The target is the thiol:disulfide interchange protein DsbA from Burkholderia cepacia.

Target sequence: SPAAPASGKDFEVMKSPQPVSAPAGKVEVIEFFWYGCPHCYEFEPTIEAWVKKQGNNIDFKRVPVAFRDDFLPHSKLFYAVSALGISEKVTPAIFNAIHKQKNYLLTPQAQADFLATQGVDKKKFMDAYNSFSVQGEVNQSAKLLKDYAIDGVPTVVVQGKYKTGPAYTNSIPGTAQVLDFLVKQVQDKKL

Starting minibinder: GTEEVLKLYKKLKDRAEKIGFTLAAIFAESVKNALVEEGKLTAEKAMRSLKRLEKIVEKAEKTGKVYSNPYSISKEDSEKFKID

In silico complex, binder last:
């Protein structure tokens, strides 16, 4: 049987732990991602299934990463569909548009046109996209990237302290196993 | 001119996509979009930006290595991802 996940190999302990905002009794899990990243695309089915399996054990959040200003429309897209309550529903379609259809969704008009094919009202999307709330969330996401010292995507942070992801494990299924281990250790107060 | 920029953009997008270099394809489209917006980028600046990107795409075609993590881009190549 495989060896237990090892600190310094399968996950990293952050030097500057971050505040946890999850409800009592839940383990906070944050995925830092970018819609344009092929590795995030490949990881999406696994993290989605893992989140569903965990259910009430975790408080799962996503934070979009914009490494450059050119990528800010993808961060706005994430928060706009989140504000409309449809992010989980449309996320596979967004990834497929970018990576399979080569529709990069780099303008709000391209995003609105695409989401209309998914049943999303263009005006409602554009209003959310242009809202002060979405802009504020995008600004906060940039602060989170610095605070969490994110240097690649996808990166999953457990309880504001333990970083992992496919780059650590070299295995998408292995990442899910590492996440199971970390959540259990936090629940059992062994981490 | 604009027509010449759009021709290079389409060529680079297609080349980048063929080798799985999504970051370069996205950047090429970012340059094209900046040109389309009035006052944001001149055709001359767009052409220079795409010519720099072309060098990165050529390097990736020859080496078989593509950047998928923007933080791992070398300093030299990072300068080639700039929009003038």
């Amino acid at each position: 049987s495989p060896a237990a996940p090892a600190s310094g190999k399968d996950f990293e302990v952050m030097k500057s732990p971050q505040p946890v905002s999850a409800p009592a009794g839940k383990v906070e899990v944050i995925e830092f991602f970018w819609y344009g990243c092929p590795h995030c695309y490949e990881f999406e089915p696994t993290i989605e299934a893992w989140v569903k399996k965990q259910g009430n054990n975790i408080d799962f959040k996503r934070v979009p990463v914009a490494f450059r200003d050119d990528f800010l429309p993808h961060s706005k897209l994430f928060y706009a569909v989140s504000a409309l309550g449809i992010s989980e529903k449309v996320t596979p379609a967004i990834f497929n548009a970018i990576h399979k259809q080569k529709n990069y969704l780099l303008t709000p008009q391209a995003q609105a046109d695409f989401l209309a094919t998914q049943g999303v009202d263009k005006k409602k999307f554009m209003d959310a996209y242009n809202s002060f709330s979405v802009q504020g969330e995008v600004n906060q996401s940039a602060k989170l990237l610095k605070d969490y010292a994110i240097d690649g995507v996808p990166t999953v942070v457990v309880q504001g302290k333990y970083k992992t992801g496919p780059a650590y494990t070299n295995s998408i299924p292995g990442t899910a196993q590492v996440l199971d281990f970390l959540v259990k250790q936090v629940q059992d107060k062994k981490l | 001119g604009t027509e010449e920029v759009l021709k290079l953009y389409k060529k680079l997008k297609d080349r980048a996509e063929k080798i799985g270099f999504t970051l370069a394809a996205i950047f090429a489209e970012s340059v094209k979009n900046a040109l389309v917006e009035e006052g944001k980028l001149t055709a001359e600046k767009a052409m220079r930006s795409l010519k720099r990107l072309e060098k990165i795409v050529e390097k990736a075609e020859k080496t078989g290595k593509v950047y998928s993590n923007p933080y791992s881009i070398s300093k030299e190549d990072s300068e080639k991802f700039k929009i003038d």

All structures and binding outcomes here are computed predictions, not measurements.

## Mutant 1: K13M and F81E

With K13M and F81E, the binder ranks lower than the starting design, which serves as the reference. Met13 lies against the target's Tyr104 as lysine did, but Glu81 loses the backbone hydrogen bond that Phe81 made to target Arg68. The binder's Asn69 also lets go of target Asp151, so weaker loop anchoring may be the cost.

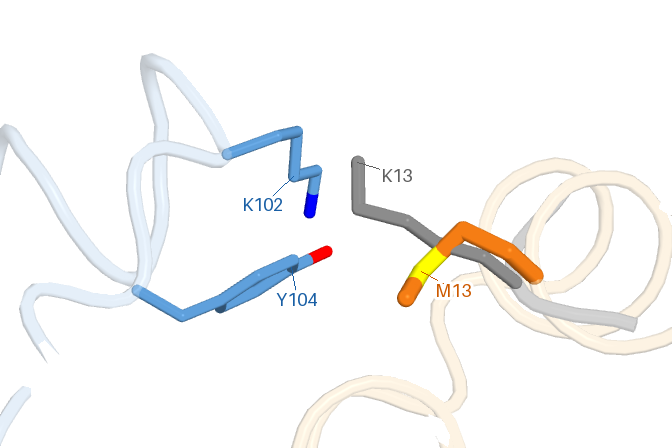
K13M beside target Lys102 and Tyr104, with the old side chain gray, the new one orange and target residues blue. Dashes in these pictures mark polar contacts in a single prediction; the description keeps to bonds found in a majority of the models.

## Mutant 2: A25Y and I83N

A25Y and I83N slightly decrease predicted affinity. On the binder's second helix, Tyr25 reaches target Leu106 as well as Tyr104, while Asn83 loses a faint contact with target Asp70. The binder shifts and its Lys13 and Glu17 leave Tyr104, suggesting that the larger ring displaces useful contacts.

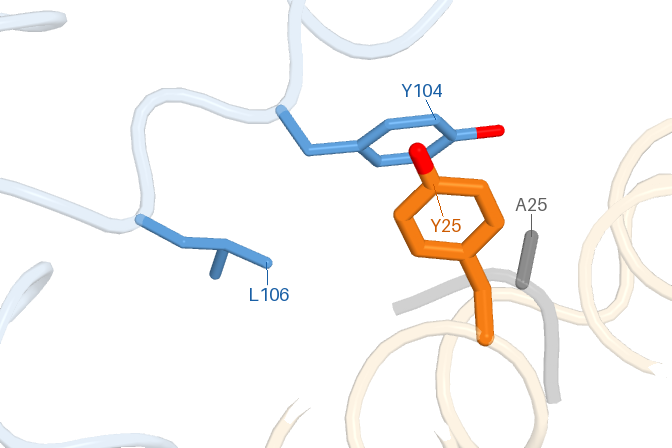
A25Y with target Tyr104 and Leu106.

## Mutant 3: A25M and I26G

The pair A25M and I26G is predicted to be strongly deleterious. No reliable binding geometry emerges. In the reference, Ile26 nestles among target Trp34, Phe71, Tyr104 and Leu106. Glycine removes that hydrophobic side chain and tends to destabilize helices, a plausible cause, though Met25 may contribute.

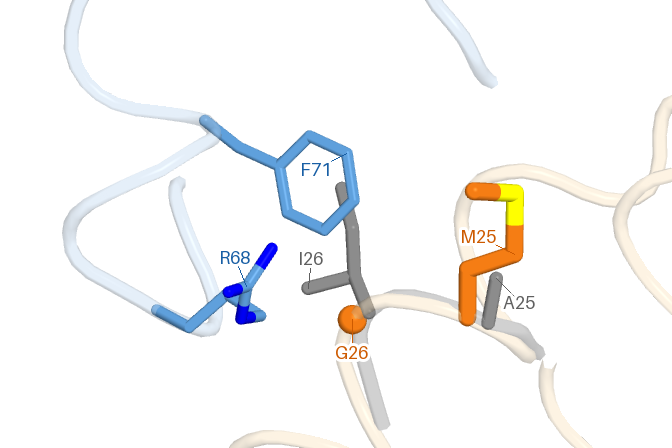
I26G and A25M near target Arg68 and Phe71, with the old binder overlaid on the new pose.

## Mutant 4: K13N and Y71F

Combining K13N with Y71F ranks far lower. The shorter Asn13 only grazes target Tyr104, and the binder's Glu17 stops resting on that ring. The new phenylalanine keeps the tyrosine's contacts with target Phe67 and Asp151 and adds Gly152. A looser hold on Tyr104 may matter, but the contacts hardly explain so large a drop.

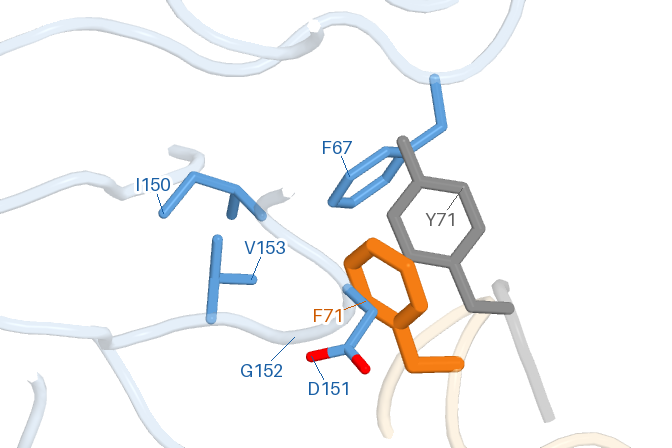
Y71F among target Phe67, Asp151, Gly152 and their neighbors.

## Mutant 5: L23F and A25L

Predicted affinity decreases with L23F and A25L. Phe23 adds target Arg68 to the leucine's partners, Trp34 and Phe71, and Leu25 stays on target Tyr104. As in mutant 2, the binder moves and its Lys13 and Glu17 lose contacts, perhaps because bulk on the second helix pushes the first away.

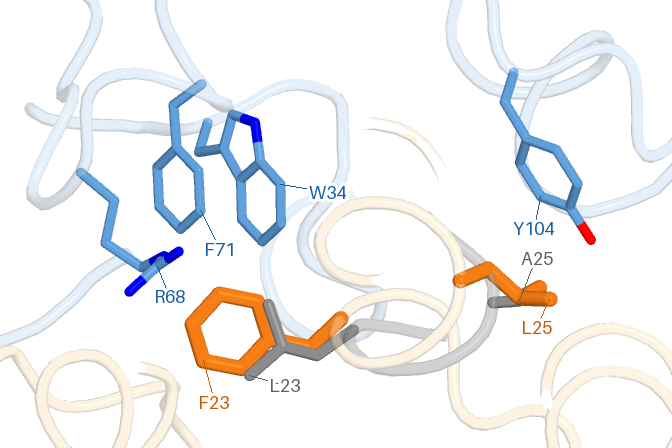
L23F and A25L with target Trp34, Arg68, Phe71 and Tyr104.

## Mutant 6: A25W and P70W

The mutant carrying A25W and P70W ranks far below the reference. Ala25 sat against target Tyr104 and Pro70 against target Phe67, but the binder can no longer be placed with confidence. Either tryptophan may be too large, and losing proline may also loosen the loop.

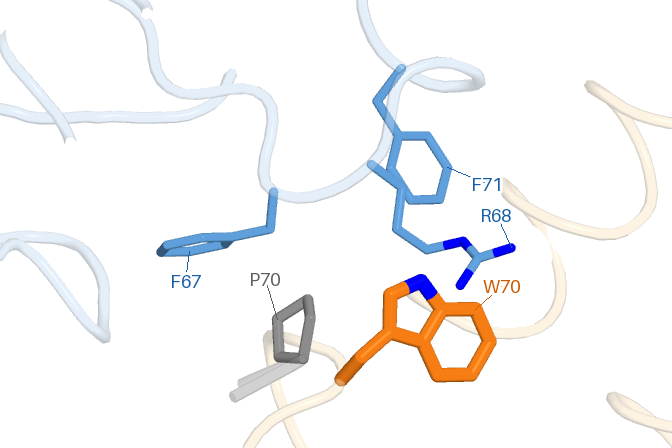
P70W with target Phe67, Arg68 and Phe71.

## Mutant 7: K13R and A24L

K13R and A24L are predicted to be neutral, and neither is kept. Arg13 gives up the lysine's contact with target Tyr104, while position 24 has no lasting partner before or after. Small gains elsewhere, such as binder Ile26 reaching target Gly36, may offset the losses.

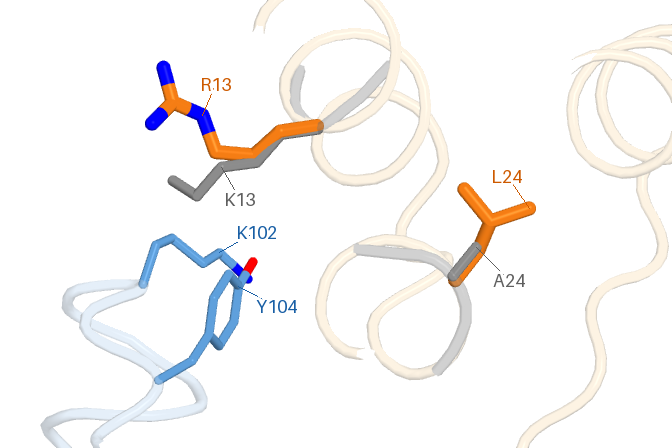
K13R and A24L with target Lys102 and Tyr104.

## Mutant 8: I26Y and N69H

With I26Y and N69H, the binder ranks higher and becomes the reference. Tyr26 keeps target Trp34, Tyr104 and Leu106, trades Phe71 for His74, and hydrogen-bonds to the backbone of Asp70. His69 bonds to the backbone of target Ala167, where asparagine bonded to that of Asp151.

The pose changes: the binder's loop residues Pro70 and Tyr71 leave target Phe67 for His39 and Pro166, respectively, and its Tyr67 meets target Pro38. This reseating may underlie the gain, though neither swap can be credited alone.

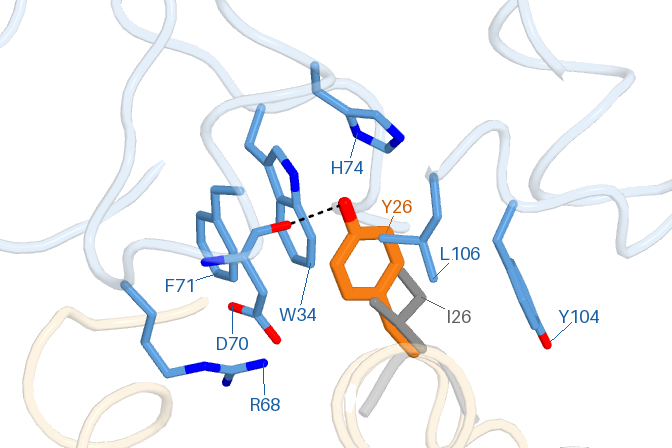
I26Y among target Trp34, Asp70, Phe71, His74, Tyr104 and Leu106.

## Mutant 9: K13R, Y26I and S74R

K13R, Y26I and S74R slightly increase predicted affinity, and all are carried forward with His69. Arg13 stays on target Tyr104 and adds a hydrogen bond to the Lys102 backbone. Arg74 forms a salt bridge with target Asp151, which serine only brushed. The restored Ile26 loses the bond to target Asp70 but covers Trp34, Gly36, Tyr104 and Leu106, so tyrosine appears dispensable here.

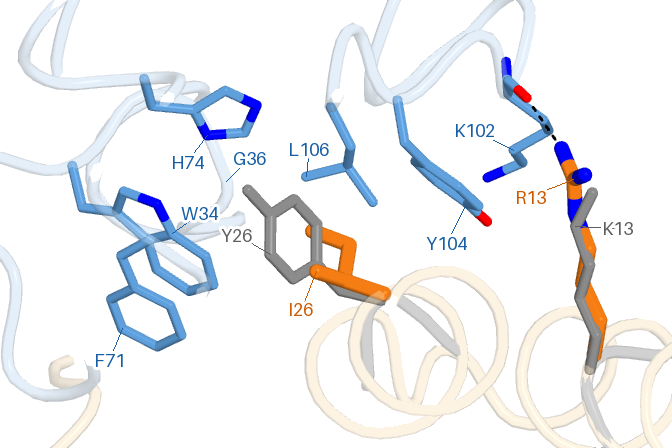
Y26I and K13R with target Trp34, Gly36, Lys102, Tyr104 and Leu106.

## Mutant 10: H69S and K75I

H69S with K75I ranks about level, leaving the reference in place. Ser69 loses the histidine's bond to target Ala167, although the binder's Tyr71 now touches that residue. Ile75 preserves the lysine's contacts with target Phe67 and Asp151, including a backbone-to-backbone bond to Asp151 that needs no charged side chain.

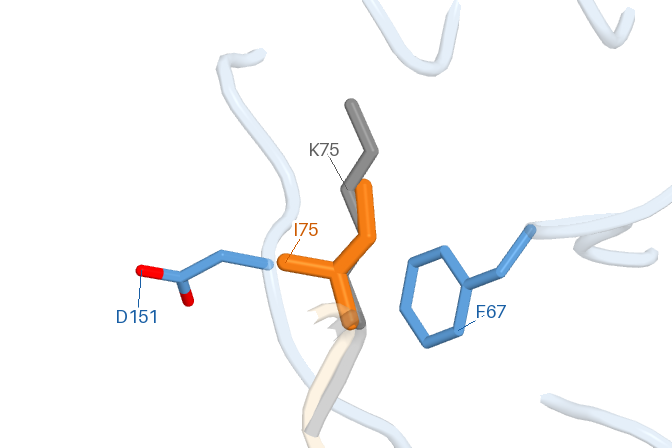
K75I beside target Phe67 and Asp151.

## Mutant 11: S72P, I73T and S78A

Together, S72P, I73T and S78A are predicted to be deleterious. Pro72 lies against target Gly152, Val153 and Ala167 but cannot donate a hydrogen bond, and the serine's bond to the Val153 backbone disappears. Thr73 and Ala78 keep their predecessors' contacts, making the proline in this loop the likeliest cause.

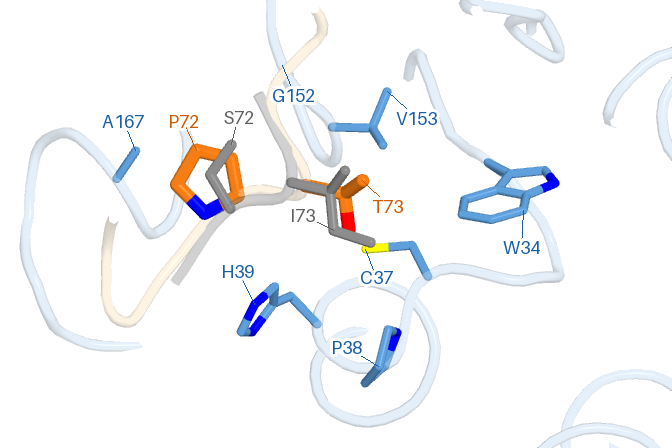
I73T and S72P with target Trp34, Cys37, Gly152, Val153 and Ala167.

## Mutant 12: R74S, K75L and S78V

Predicted affinity is essentially unchanged by R74S, K75L and S78V, which are not kept. Ser74 forfeits the salt bridge to target Asp151, Leu75 retains the backbone bond to it, and Val78 adds target Phe71 to Phe67 and Arg68. Either the extra hydrophobic contact compensates or the salt bridge contributes little.

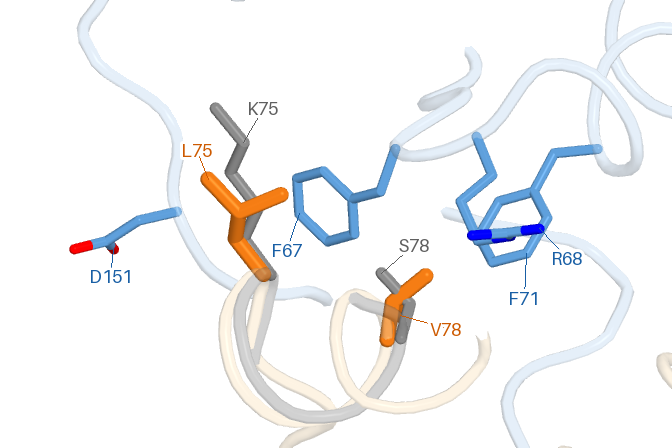
S78V and K75L with target Phe67, Arg68, Phe71 and Asp151.

## Mutant 13: H69S and S78A

The swaps H69S and S78A are predicted to be neutral, so the reference stands. Ala78 holds target Phe67 and Arg68 as serine did, its bond to Arg68 coming from the backbone. Ser69 again loses the bond to target Ala167 while binder Tyr71 gains contact there, which may make the histidine replaceable.

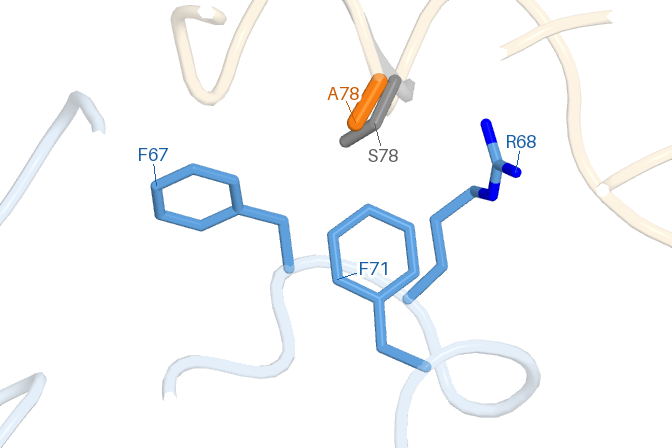
S78A beside target Phe67, Arg68 and Phe71.

## Mutant 14: I26L, Y71Q and S72Q

A binder with I26L, Y71Q and S72Q ranks slightly lower. Leu26 keeps the isoleucine's partners and adds target Phe71. As the pose shifts, Gln71 leaves target Pro166 and Asn170 for Phe67 and Asp151, and Gln72 loses the bond to target Val153. The rearranged loop may outweigh the added packing.

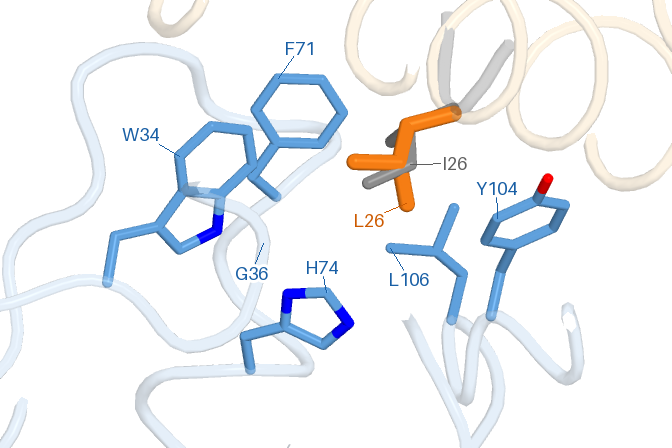
I26L among target Trp34, Gly36, Phe71, His74, Tyr104 and Leu106.

## Mutant 15: T22H, Y71A and I73F

T22H, Y71A and I73F decrease predicted affinity. His22 stays on target Pro38, and Phe73 extends from target Trp34 and Cys37 to pack against Phe67, Phe71 and Val153 too. Ala71 keeps target Pro166 but loses the tyrosine's packing and hydrogen bond at Asn170. That loss, or crowding by Phe73, could explain the decline.

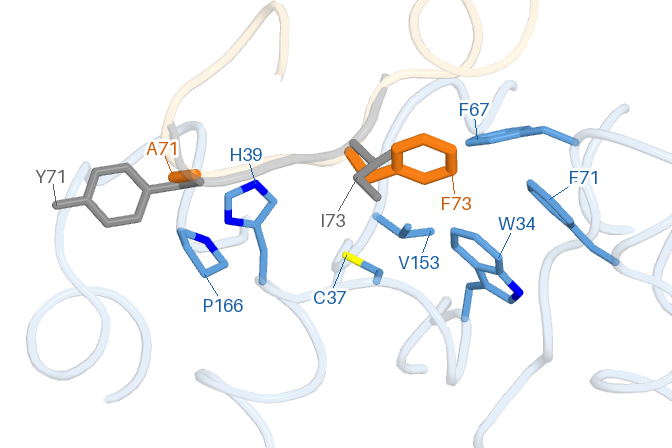
I73F and Y71A with target Trp34, Cys37, Phe67, Phe71, Val153 and Pro166.

## Mutant 16: I26L, N33V and P70N

Predicted affinity decreases sharply with I26L, N33V and P70N, and the modelled complex is too uncertain to assign contacts. Leu26 fitted in mutant 14, and Asn33 only skimmed target Leu106 and Thr107. Suspicion therefore falls on losing Pro70, whose rigid ring may position its backbone for the bond to target His39.

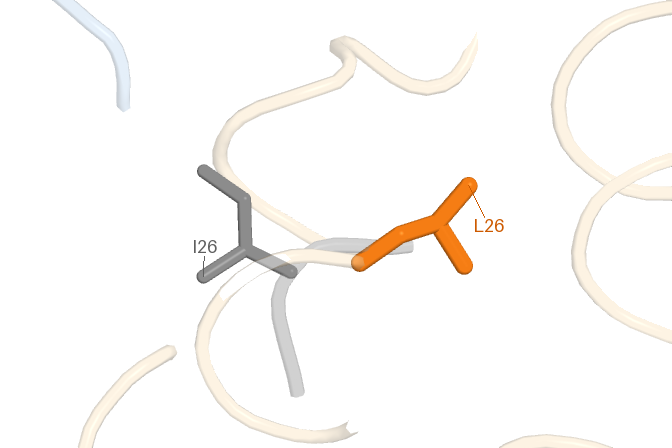
I26L with the old binder overlaid on the new pose and no target residue close enough to draw.

## Mutant 17: L23E and V57I

The mutant carrying L23E and V57I ranks slightly higher and takes over as the reference. Glu23 still rests on target Trp34 and exchanges the leucine's Phe71 contact for a salt bridge to Arg68. Glutamate seems to suit this spot, offering a short hydrocarbon stem and a charged tip. Ile57, on the third helix, has no persistent target contact, nor did valine, but an indirect effect is possible.

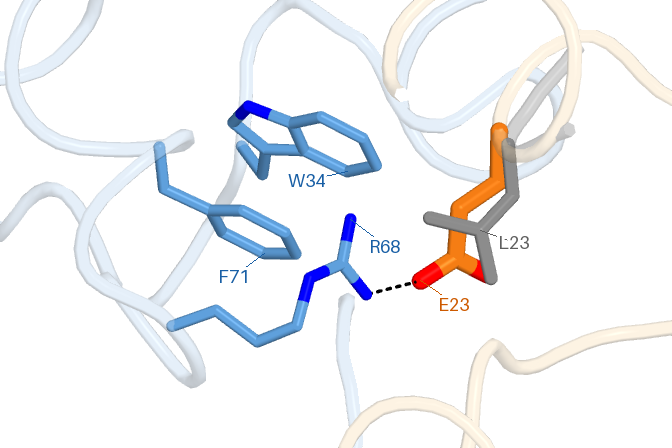
L23E with target Trp34, Arg68 and Phe71.

## Mutant 18: S72Q and F81D

S72Q and F81D are predicted to be strongly deleterious. Gln72 touches target Ala167 instead of bonding to Val153. Asp81 replaces the phenylalanine's packing against target Arg68 with a backbone hydrogen bond, and binder Glu23 loses its salt bridge. Since Gln72 accompanied only a slight decline in mutant 14, the disturbance around Arg68 may matter more.

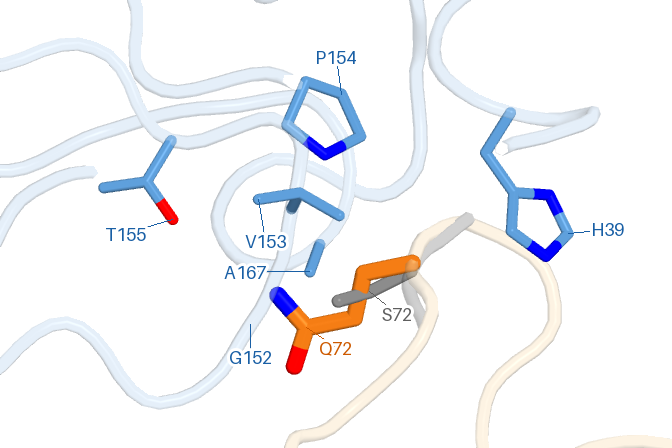
S72Q near target His39, Gly152, Val153 and Ala167.

## Mutant 19: H69D and I73T

With H69D and I73T, the binder ranks about the same, and the reference is retained. Asp69 loses the bond to target Ala167, which binder Tyr71 again comes to touch. Thr73, branched like isoleucine, keeps the packing with target Trp34 and Cys37 and the backbone pairing with Val153, suggesting that shape matters more here than hydrophobicity.

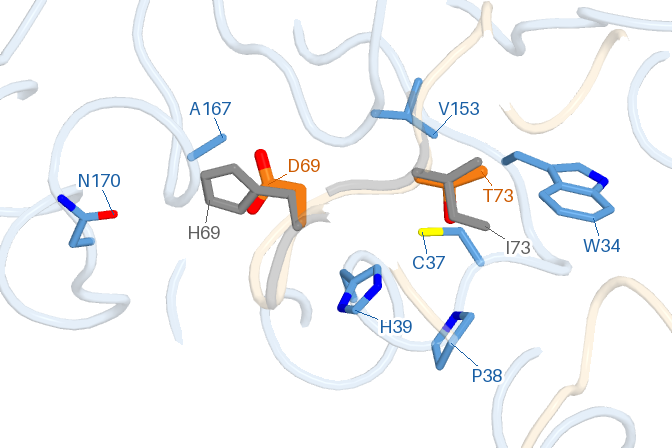
I73T and H69D with target Trp34, Cys37, His39, Val153 and Ala167.

## The best design

Mutant 17 is the best overall. It carries K13R, L23E, V57I, N69H and S74R, ranks far higher than the start, and has a confidently predicted interface.

Final sequence: GTEEVLKLYKKLRDRAEKIGFTEAAIFAESVKNALVEEGKLTAEKAMRSLKRLEKIIEKAEKTGKVYSHPYSIRKEDSEKFKID

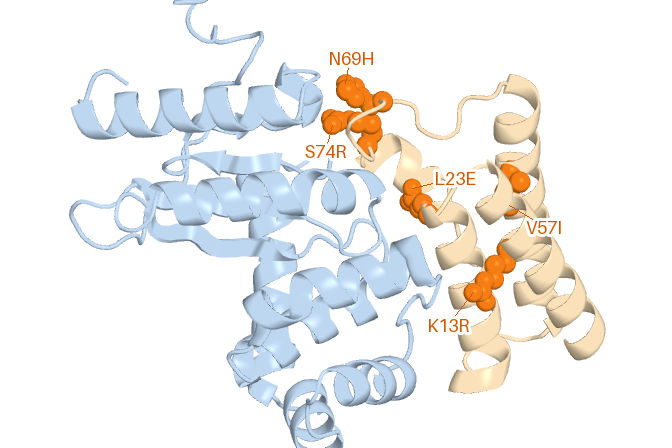
The whole final complex, with the target pale blue, the binder pale orange and side chains that differ from the start as orange spheres.

## What DsbA wants from a binder

On the binder's first two helices, the predictions favor a substantial hydrophobic side chain at 26, such as isoleucine, against target Trp34, Tyr104 and Leu106. Beside it they favor a small Ala25, as every mutant enlarging it ranks lower, though always with another swap. Binder Arg13 and Glu17 hold target Lys102 and Tyr104, while Glu23 and Phe81 engage target Arg68.

In the loop and the helix after it, the predictions favor Pro70 at target His39, Tyr71 at target Pro166 and Asn170, a small Ser72, and isoleucine or threonine at 73. Backbone hydrogen bonds join binder positions 73, 75 and 78 to target Val153, Asp151 and Arg68, respectively, which may explain why 75 and 78 accept several side chains. His69 and Arg74 arrive in improved mutants but appear replaceable afterward.

The predictions argue against glycine at 26, replacing Pro70 or Tyr71, proline or glutamine at 72, and an acid at 81. Each warning rests on combined swaps. Larger side chains at 25 or 73 can add contacts while the design ranks lower, so extra packing is best judged alongside what the rest of the interface loses.